The target is an IstB-like ATP-binding domain-containing protein.

Target sequence: MSNALGVHACRSRKRVKYIRLPELLMDLETARIQGTYRKMMKQLGKLDLLIIDEFLLSSVNETEVNSILEIMELRCNKKSTILCSQWTPEGWYQKLGGGPIADAILDRIINSSYKILLEGTSMREEYSKLK

Starting antibody Fv, numbered sequentially along each chain: VH: QVQLVQSGAEVKKPGSSVKVSCKASGGIFTDYFIHWVRQAPGQGLEWIGRIDPEDGETNYNQKFKGRATITADKSTSTAYMELSSLRSEDTAVYYCARSTKRVLRGFDYWGQGTLVTVSS VL: QIQLTQSPSSLSASVGDRVTITCSASSSVEALYWYQQKPGKAPKAWIYYTSKLESGVPSRFSGSGSGTDYTLTISSLQPEDFATYYCQQYYFLPVTFGGGTKVEIK

The two are predicted to dock like this:
């Protein structure tokens, strides 16, 4: 479902990436270990469309929360991001561990160019909104 | 489709150098790491190093540091591995392989291999 | 650097046999990768991220494991599966491979 949006954007020569949040967090941890974290963040910030699937289905640790905030800050009001999840933003607050960092992440998502696809959301409607 | 095409087999004398090329097609060259791996006859796989073609940054297996030099030319989508001070133990098939800059997929495409024979 | 110990180094099996190959890491590595290599050919990506099959890999192959201990299993060996299989870790640099497991026809 999220992959169909990625295929369309590739035809228009936009840089698009689909990734599940657990895999993204693992890649970021590996990038820290290997010394490539900053380069990976730059590349994530340059994508025209980033689709993060399984967004916050599980709790995340403090390091992971900070990485999510960094990604949201890099992309806020600059590039398009689609977040796919079974949880509403209220459920995400708990998964992020609450507090000021969780608030900061949610504020960026709510007040910017982010799109949220919940389970059961029509992909046809979301396709019609893509640029 | 994605394809990595390497230069042909080489026969070298001890003490000399060899430079193997790896031309990539399919996909965006600077989106991927290019790795070099060798396999001595009857032996397993040994990672030499990698390059990020976007900025030229390299990482080497310490065993080869000082002897191996990995470079990339964005304009021709070609990576190179040069190995100096060759010894008979360097006789192997040398492979290039690519990975995304995410480690999720590992080495998804490999070149055909280049046999380098070091003999007097 | 991370040592990967594959076991067995070789095995002989008949078509239809269940085959299990193990790969043990000297430290926890988050995920493991498997490659199939036939004589005279380059390795082919086979299993990535511990358990995910590459495109075109038959469903009789499976991968599992976590931490330091990983396996590749072939549920019913077929003639085209006779090859050498290598495990790989790519969490730490340098990238390291197991010594390989040669699967031969009995």
């Amino acid at each position: 479902m999220s992959n169909a949006l990625g295929v369309h954007a590739c035809r228009s020569r936009k840089r698009v990436k689909y990734i599940r949040l657990p895999e993204l967090l693992m890649d970021l941890e590996t990038a820290r270990i290997q010394g490539t974290y900053r380069k990976m963040m730059k590349q994530l910030g340059k994508l025209d469309l980033l689709i993060i699937d399984e967004f916050l289905l599980s709790s995340v640790n403090e390091t992971e929360v900070n990485s999510i905030l960094e990604i949201m800050e890099l992309r806020c009001n600059k590039k398009s991001t689609i977040l796919c999840s079974q949880w509403t933003p209220e459920g995400w607050y708990q998964k992020l561990g609450g507090g000021p960092i969780a608030d900061a992440i949610l504020d960026r998502i709510i007040n910017s160019s982010y799109k949220i696809l919940l389970e059961g959301t029509s992909m046809r409607e979301e396709y019609s909104k893509l640029k | 489709q994605v394809q990595l095409v390497q230069s042909g087999a080489e026969v070298k004398k001890p003490g000399s150098s060899v430079k193997v090329s790896c031309k990539a097609s399919g996909g965006i060259f600077t989106d991927y790491f290019i790795h070099w791996v060798r396999q001595a006859p009857g032996q397993g796989l040994e990672w030499i190093g990698r390059i990020d073609p976007e900025d030229g940054e390299t990482n080497y297996n310490q065993k080869f540091k000082g002897r191996a030099t990995i470079t990339a030319d964005k304009s021709t989508s070609t990576a190179y591995m040069e190995l100096s001070s060759l010894r008979s133990e360097d006789t192997a098939v040398y492979y290039c392989a690519r990975s995304t800059k995410r480690v999720l997929r590992g080495f998804d495409y490999w070149g055909q291999g280049t046999l380098v024979t070091v003999s007097s | 650097q991370i040592q990967l110990t594959q076991s067995p180094s070789s095995l002989s099996a008949s078509v239809g046999d269940r085959v299990t190959i193990t790969c043990s890491a000297s430290s926890s590595v988050e995920a493991l990768y498997w490659y199939q290599q036939k004589p005279g050919k380059a390795p082919k990506a086979w299993i990535y991220y511990t358990s995910k099959l590459e495109s075109g890999v038959p469903s009789r192959f499976s991968g599992s494991g976590s931490g330091t201990d990983y396996t590749l299993t072939i549920s019913s060996l077929q003639p085209e599966d006779f090859a050498t299989y290598y495990c790989q870790q790519y969490y730490f640099l340098p990238v390291t491979f197991g010594g390989g497991t040669k699967v031969e026809i009995k």

Nothing here is measured in a lab: structures and outcomes alike are computational predictions.

## Step 1: Heavy-chain T100

Problem: What does heavy-chain T100→D do in CDR-H3?

Solution: It ranks lower, so the starting design remains the current lead. Threonine has no consistent contact with the target, and the aspartate variant cannot be placed reliably. The contacts do not explain this result.

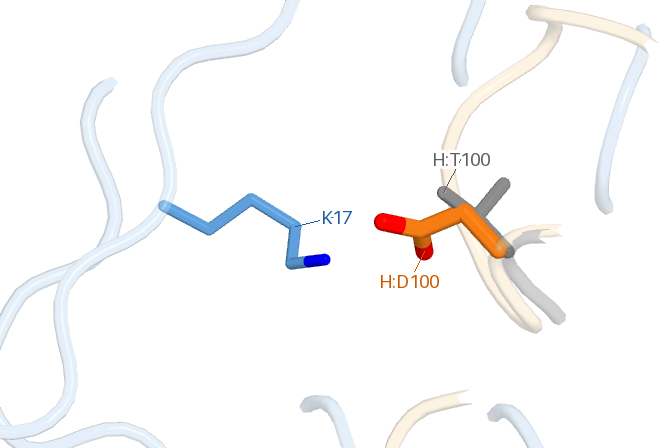
Heavy-chain T100→D overlaid on the earlier pose near target K17, with the old side chain gray, the new one orange and the target blue. Only one of the repeated predictions is pictured each time, with dashes for its possible hydrogen bonds; the text goes by what most predictions agree on, which may be fewer bonds.

## Step 2: Heavy-chain D55

Problem: How does heavy-chain D55→G fare in CDR-H2?

Solution: The replacement is predicted to impair binding and is dropped. Aspartate forms a salt bridge with target K39, which glycine cannot make. The variant's pose is uncertain, but losing that charge pair is a likely cause.

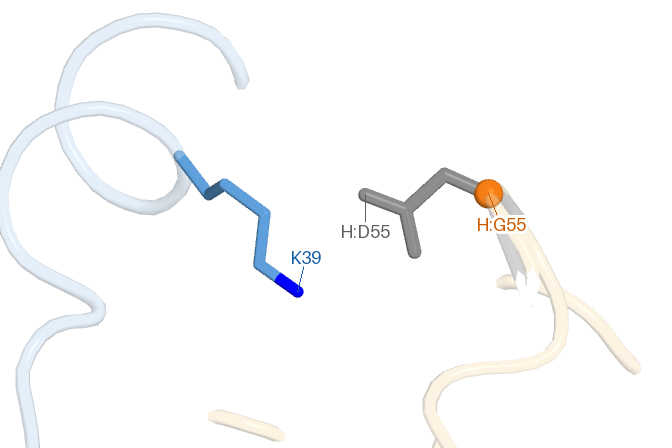
Heavy-chain D55→G overlaid on the earlier pose, beside target K39.

## Step 3: Heavy-chain V103

Problem: What follows from heavy-chain V103→K in CDR-H3?

Solution: The predicted effect is negative, and valine stays. It rests against target T30, while the lysine variant has no dependable pose. A long, charged side chain may fit poorly where a compact, nonpolar one meets the helix.

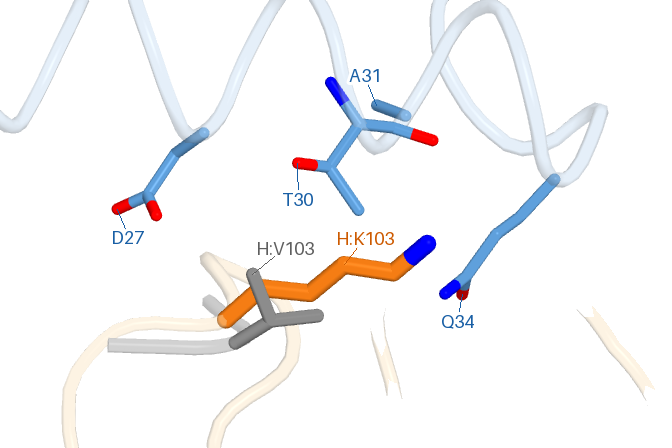
Heavy-chain V103→K on the earlier pose, with target D27, T30, A31 and Q34.

## Step 4: Light-chain E30

Problem: Where does light-chain E30→D, in CDR-L1, rank?

Solution: It ranks lower and is set aside. Glutamate only grazes target M26, yet shortening it by one carbon, with the charge preserved, leaves the complex uncertain. So faint a contact offers little explanation.

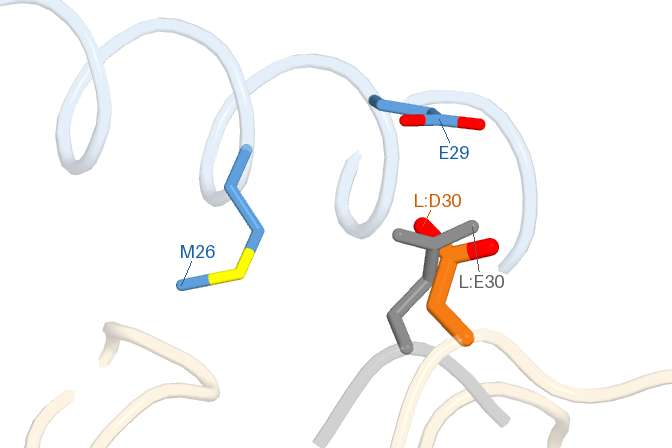
Light-chain E30→D near target M26 and E29.

## Step 5: Light-chain L93

Problem: What is the effect of light-chain L93→N in CDR-L3?

Solution: It is predicted to be damaging, so leucine remains. Leucine lies against target Q34, and no reliable arrangement emerges with asparagine. The smaller, polar side chain probably covers that glutamine less well.

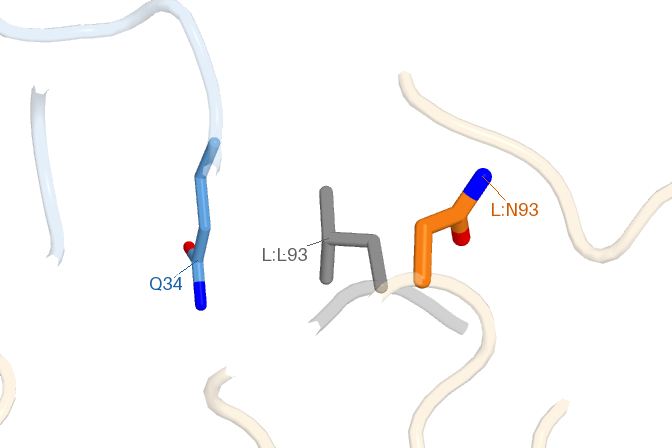
Light-chain L93→N on the earlier pose, beside target Q34.

## Step 6: Heavy-chain D52

Problem: How does the design respond to heavy-chain D52→Y in CDR-H2?

Solution: The variant is predicted to bind worse and is not kept. Aspartate makes another salt bridge to target K39. Tyrosine's contacts cannot be read with confidence, but it removes the complementary charge and may crowd the site.

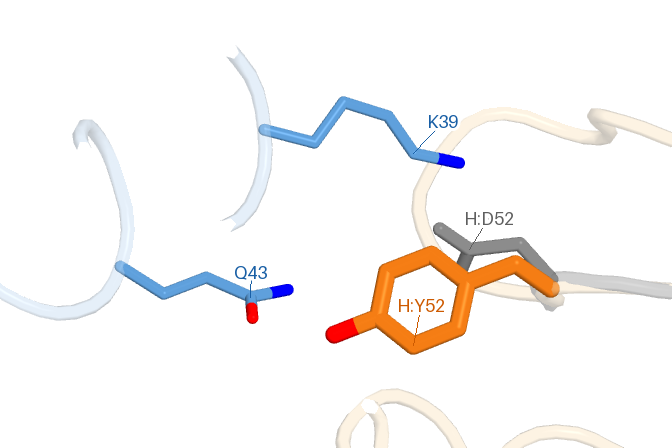
Heavy-chain D52→Y on the earlier pose, with target K39 and Q43.

## Step 7: Light-chain Y91

Problem: What happens with light-chain Y91→S in CDR-L3?

Solution: It ranks lower, leaving the start as the current lead. Tyrosine hydrogen-bonds to target E29, leans on T30 and I33, and has a backbone hydrogen bond to Q34. The serine variant lacks a trustworthy pose, perhaps because its side chain is too short to span this stretch of helix.

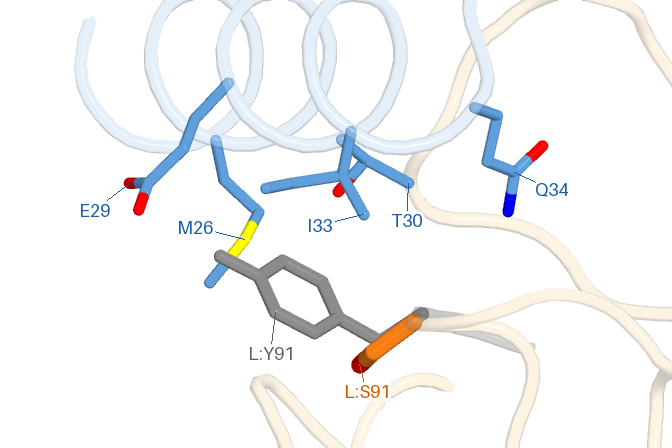
Light-chain Y91→S on the earlier pose, with target E29, T30, I33 and Q34.

## Step 8: Heavy-chain K101

Problem: How does heavy-chain K101→Q fare in CDR-H3?

Solution: It is predicted to improve binding and becomes the current lead. Lysine only brushes target Q43, whereas glutamine settles against it. Elsewhere, heavy-chain I28 gains packing with target R15, heavy-chain D31 forms a salt bridge to that same arginine, and heavy-chain R102 meets target K17. A neutral side chain plausibly sits more easily on this lysine-rich surface, letting the neighboring loop approach.

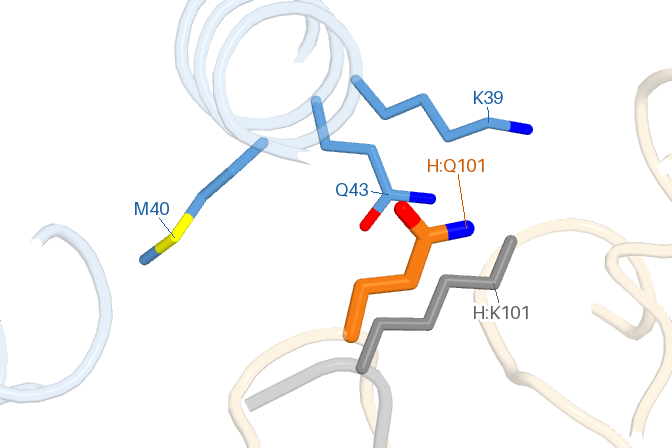
Heavy-chain K101→Q with target K39, M40 and Q43.

## Step 9: Heavy-chain R102

Problem: What does heavy-chain R102→K do, one position along?

Solution: The predicted effect is strongly negative, and the current lead stands. Arginine lies against target K17, I19 and D27 and forms a salt bridge with E23, although K17 presents a like charge. The lysine variant cannot be positioned reliably. It may keep the repulsion while losing the compensating contacts of arginine's broad tip.

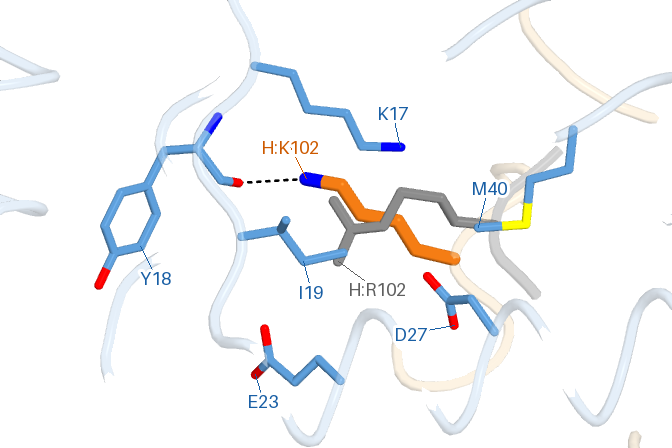
Heavy-chain R102→K with target K17, I19, E23 and D27.

## Step 10: Light-chain Y91

Problem: Where does light-chain Y91→R rank?

Solution: It ranks higher and joins heavy-chain Q101 in the current lead. Arginine gives up tyrosine's hydrogen bond to target E29 and its packing with E29 and T30, and hydrogen-bonds to T30 instead. The contact with target I33 and the backbone bond to Q34 survive, suggesting that a long, polar side chain can serve in place of the ring.

The pose also shifts, so the gain may not be purely local. Heavy-chain R102 leaves target I19 and D27 to touch and hydrogen-bond with Q43, nearing the like charge of target R15. Heavy-chain V103 loses contact with target T30.

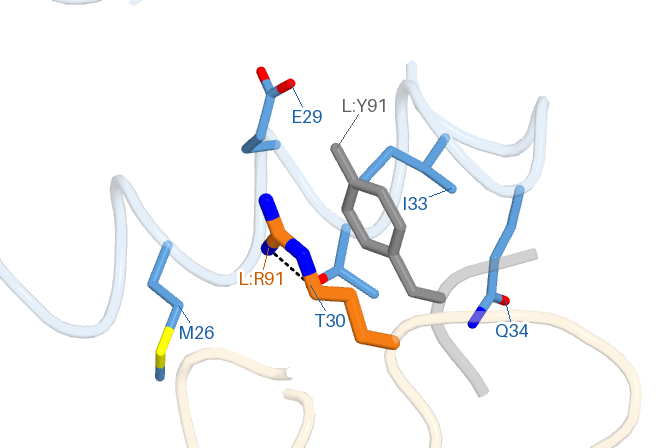
Light-chain Y91→R with target E29, T30, I33 and Q34.

## Step 11: Heavy-chain Q101

Problem: What happens when heavy-chain Q101→K restores lysine in this setting?

Solution: The reversal is predicted to be damaging, so glutamine is retained. Packing with target Q43 fades to a glancing touch and the pose moves. Heavy-chain E57 and R102 lose their packing with target K39 and K17, respectively, although the arginine also escapes the like charge of target R15. As in step 8, a positive charge seems unwelcome at position 101.

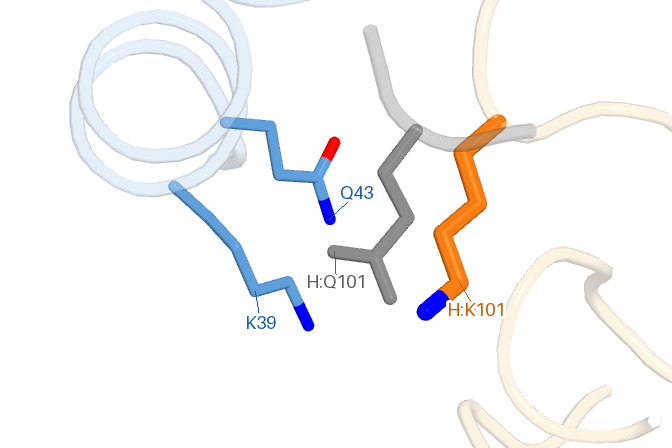
Heavy-chain Q101→K with target K39 and Q43.

## Step 12: Light-chain R91

Problem: What is the effect of light-chain R91→G?

Solution: This variant is predicted to bind far worse and is discarded. Glycine has no side chain to replace arginine's hydrogen bond to target T30 or its packing with I33, and the pose becomes uncertain. Extra flexibility might also unsettle the backbone bond to target Q34.

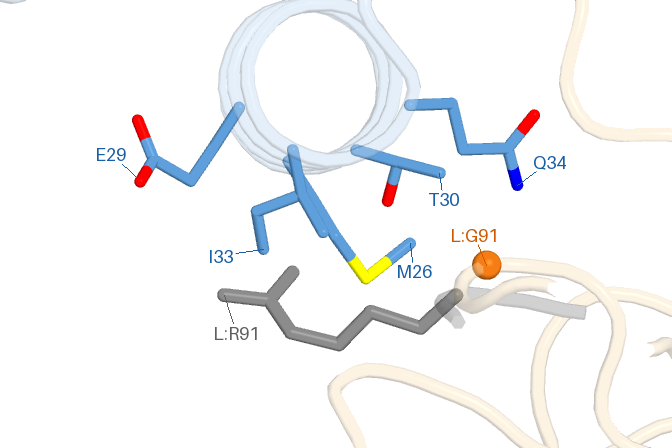
Light-chain R91→G on the earlier pose, with target T30, I33 and Q34.

## Step 13: Light-chain R91

Problem: How does light-chain R91→S compare with the current lead?

Solution: It ranks far lower, and arginine stays. With serine, no dependable pose replaces the one that engages target T30, I33 and Q34. Across the four residues tried here, reach appears to matter: tyrosine and arginine both extend to target I33, while serine and glycine probably fall short.

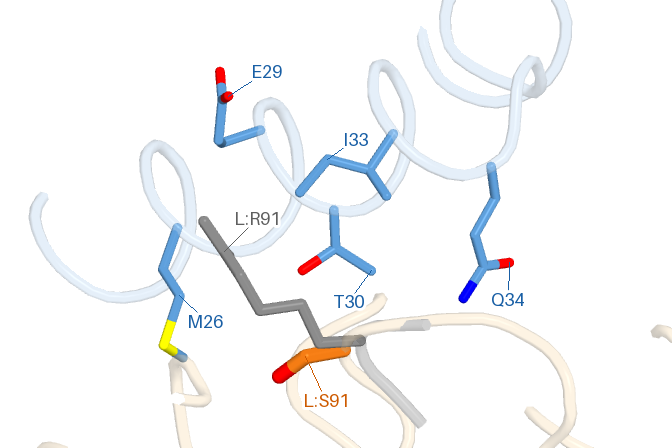
Light-chain R91→S on the earlier pose, with target T30, I33 and Q34.

## Step 14: Heavy-chain E57

Problem: What follows from heavy-chain E57→Y in CDR-H2?

Solution: The replacement is predicted to impair binding and is left out. Tyrosine still lies against target K39 but lacks glutamate's salt bridge. Heavy-chain R102 also loses its hydrogen bond to target Q43, and heavy-chain V103 and L104 part from target I19 and M40, respectively. Packing alone seems a poor substitute for the charge pair.

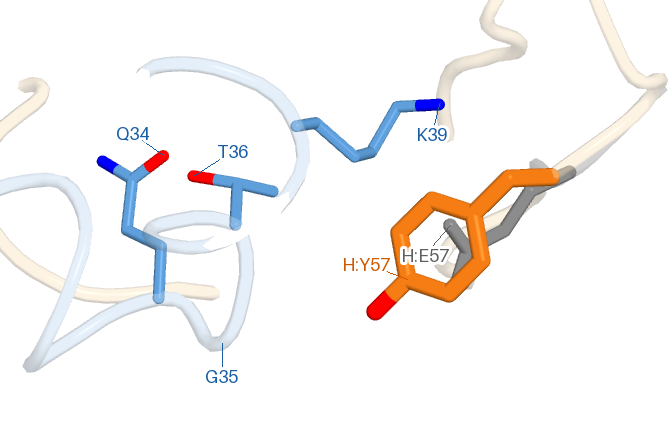
Heavy-chain E57→Y with target Q34, G35, T36 and K39.

## Step 15: Heavy-chain R102

Problem: How does the design respond to heavy-chain R102→V?

Solution: The replacement is predicted to be advantageous and is kept. Arginine touches target K17, Q43 and L47 and hydrogen-bonds to Q43, but holds its charge near target R15 and K17. Valine keeps the K17 contact and nestles against target M40 and L44. Less repulsion and a good nonpolar fit probably outweigh the lost hydrogen bond.

Elsewhere, heavy-chain E54 gains a salt bridge with target K42, and heavy-chain V103 a backbone hydrogen bond to target D27. Heavy-chain L104 gives up its packing with target D27, T30 and M40.

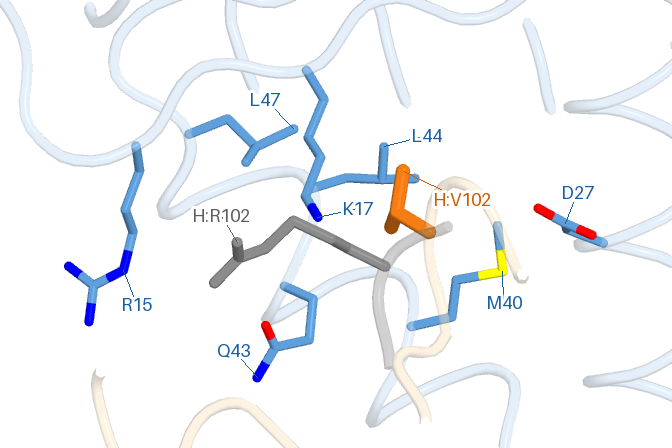
Heavy-chain R102→V with target R15, K17, M40, Q43, L44 and L47.

## The final design and the target's preferences

The best design carries heavy-chain K101→Q/R102→V and light-chain Y91→R. It ranks far higher than the start, and its interface is predicted with confidence.

Final sequence: VH: QVQLVQSGAEVKKPGSSVKVSCKASGGIFTDYFIHWVRQAPGQGLEWIGRIDPEDGETNYNQKFKGRATITADKSTSTAYMELSSLRSEDTAVYYCARSTQVVLRGFDYWGQGTLVTVSS VL: QIQLTQSPSSLSASVGDRVTITCSASSSVEALYWYQQKPGKAPKAWIYYTSKLESGVPSRFSGSGSGTDYTLTISSLQPEDFATYYCQQYRFLPVTFGGGTKVEIK

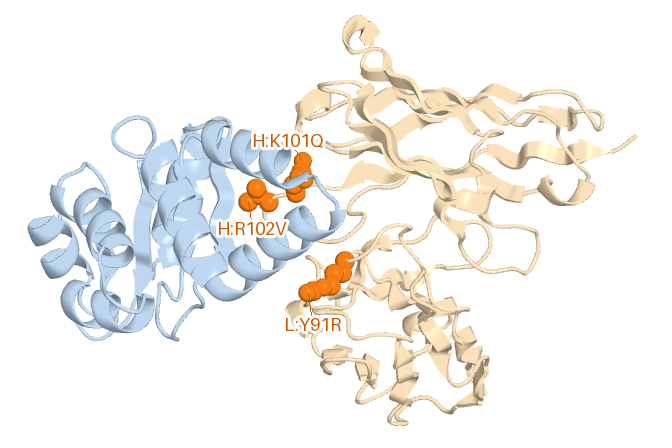
The final complex, with the target pale blue, the binder pale orange and side chains that differ from the start as orange spheres.

The predictions favor acidic side chains facing the target's basic residues. Heavy-chain D52, D55 and E57 all pair with target K39, and the neutral replacement tried at each ranks lower. Heavy-chain E54 and D31 extend the pattern to target K42, R15 and K46, though neither is varied here.

In CDR-H3, the predictions prefer uncharged residues at heavy-chain positions 101 to 103: glutamine against target K39 and M40, then two valines against target K17, I19, M40 and L44. Lysine is disfavored at all three.

Along the target helix from E29 to Q34, they favor a long side chain at light-chain 91, with arginine ahead of tyrosine, and leucine over asparagine at light-chain 93. They also disfavor aspartate at heavy-chain 100 and light-chain 30, for unclear reasons. For predicted binding, the main things to avoid are small residues at light-chain 91, lysine in the middle of CDR-H3, and loss of the acids around target K39.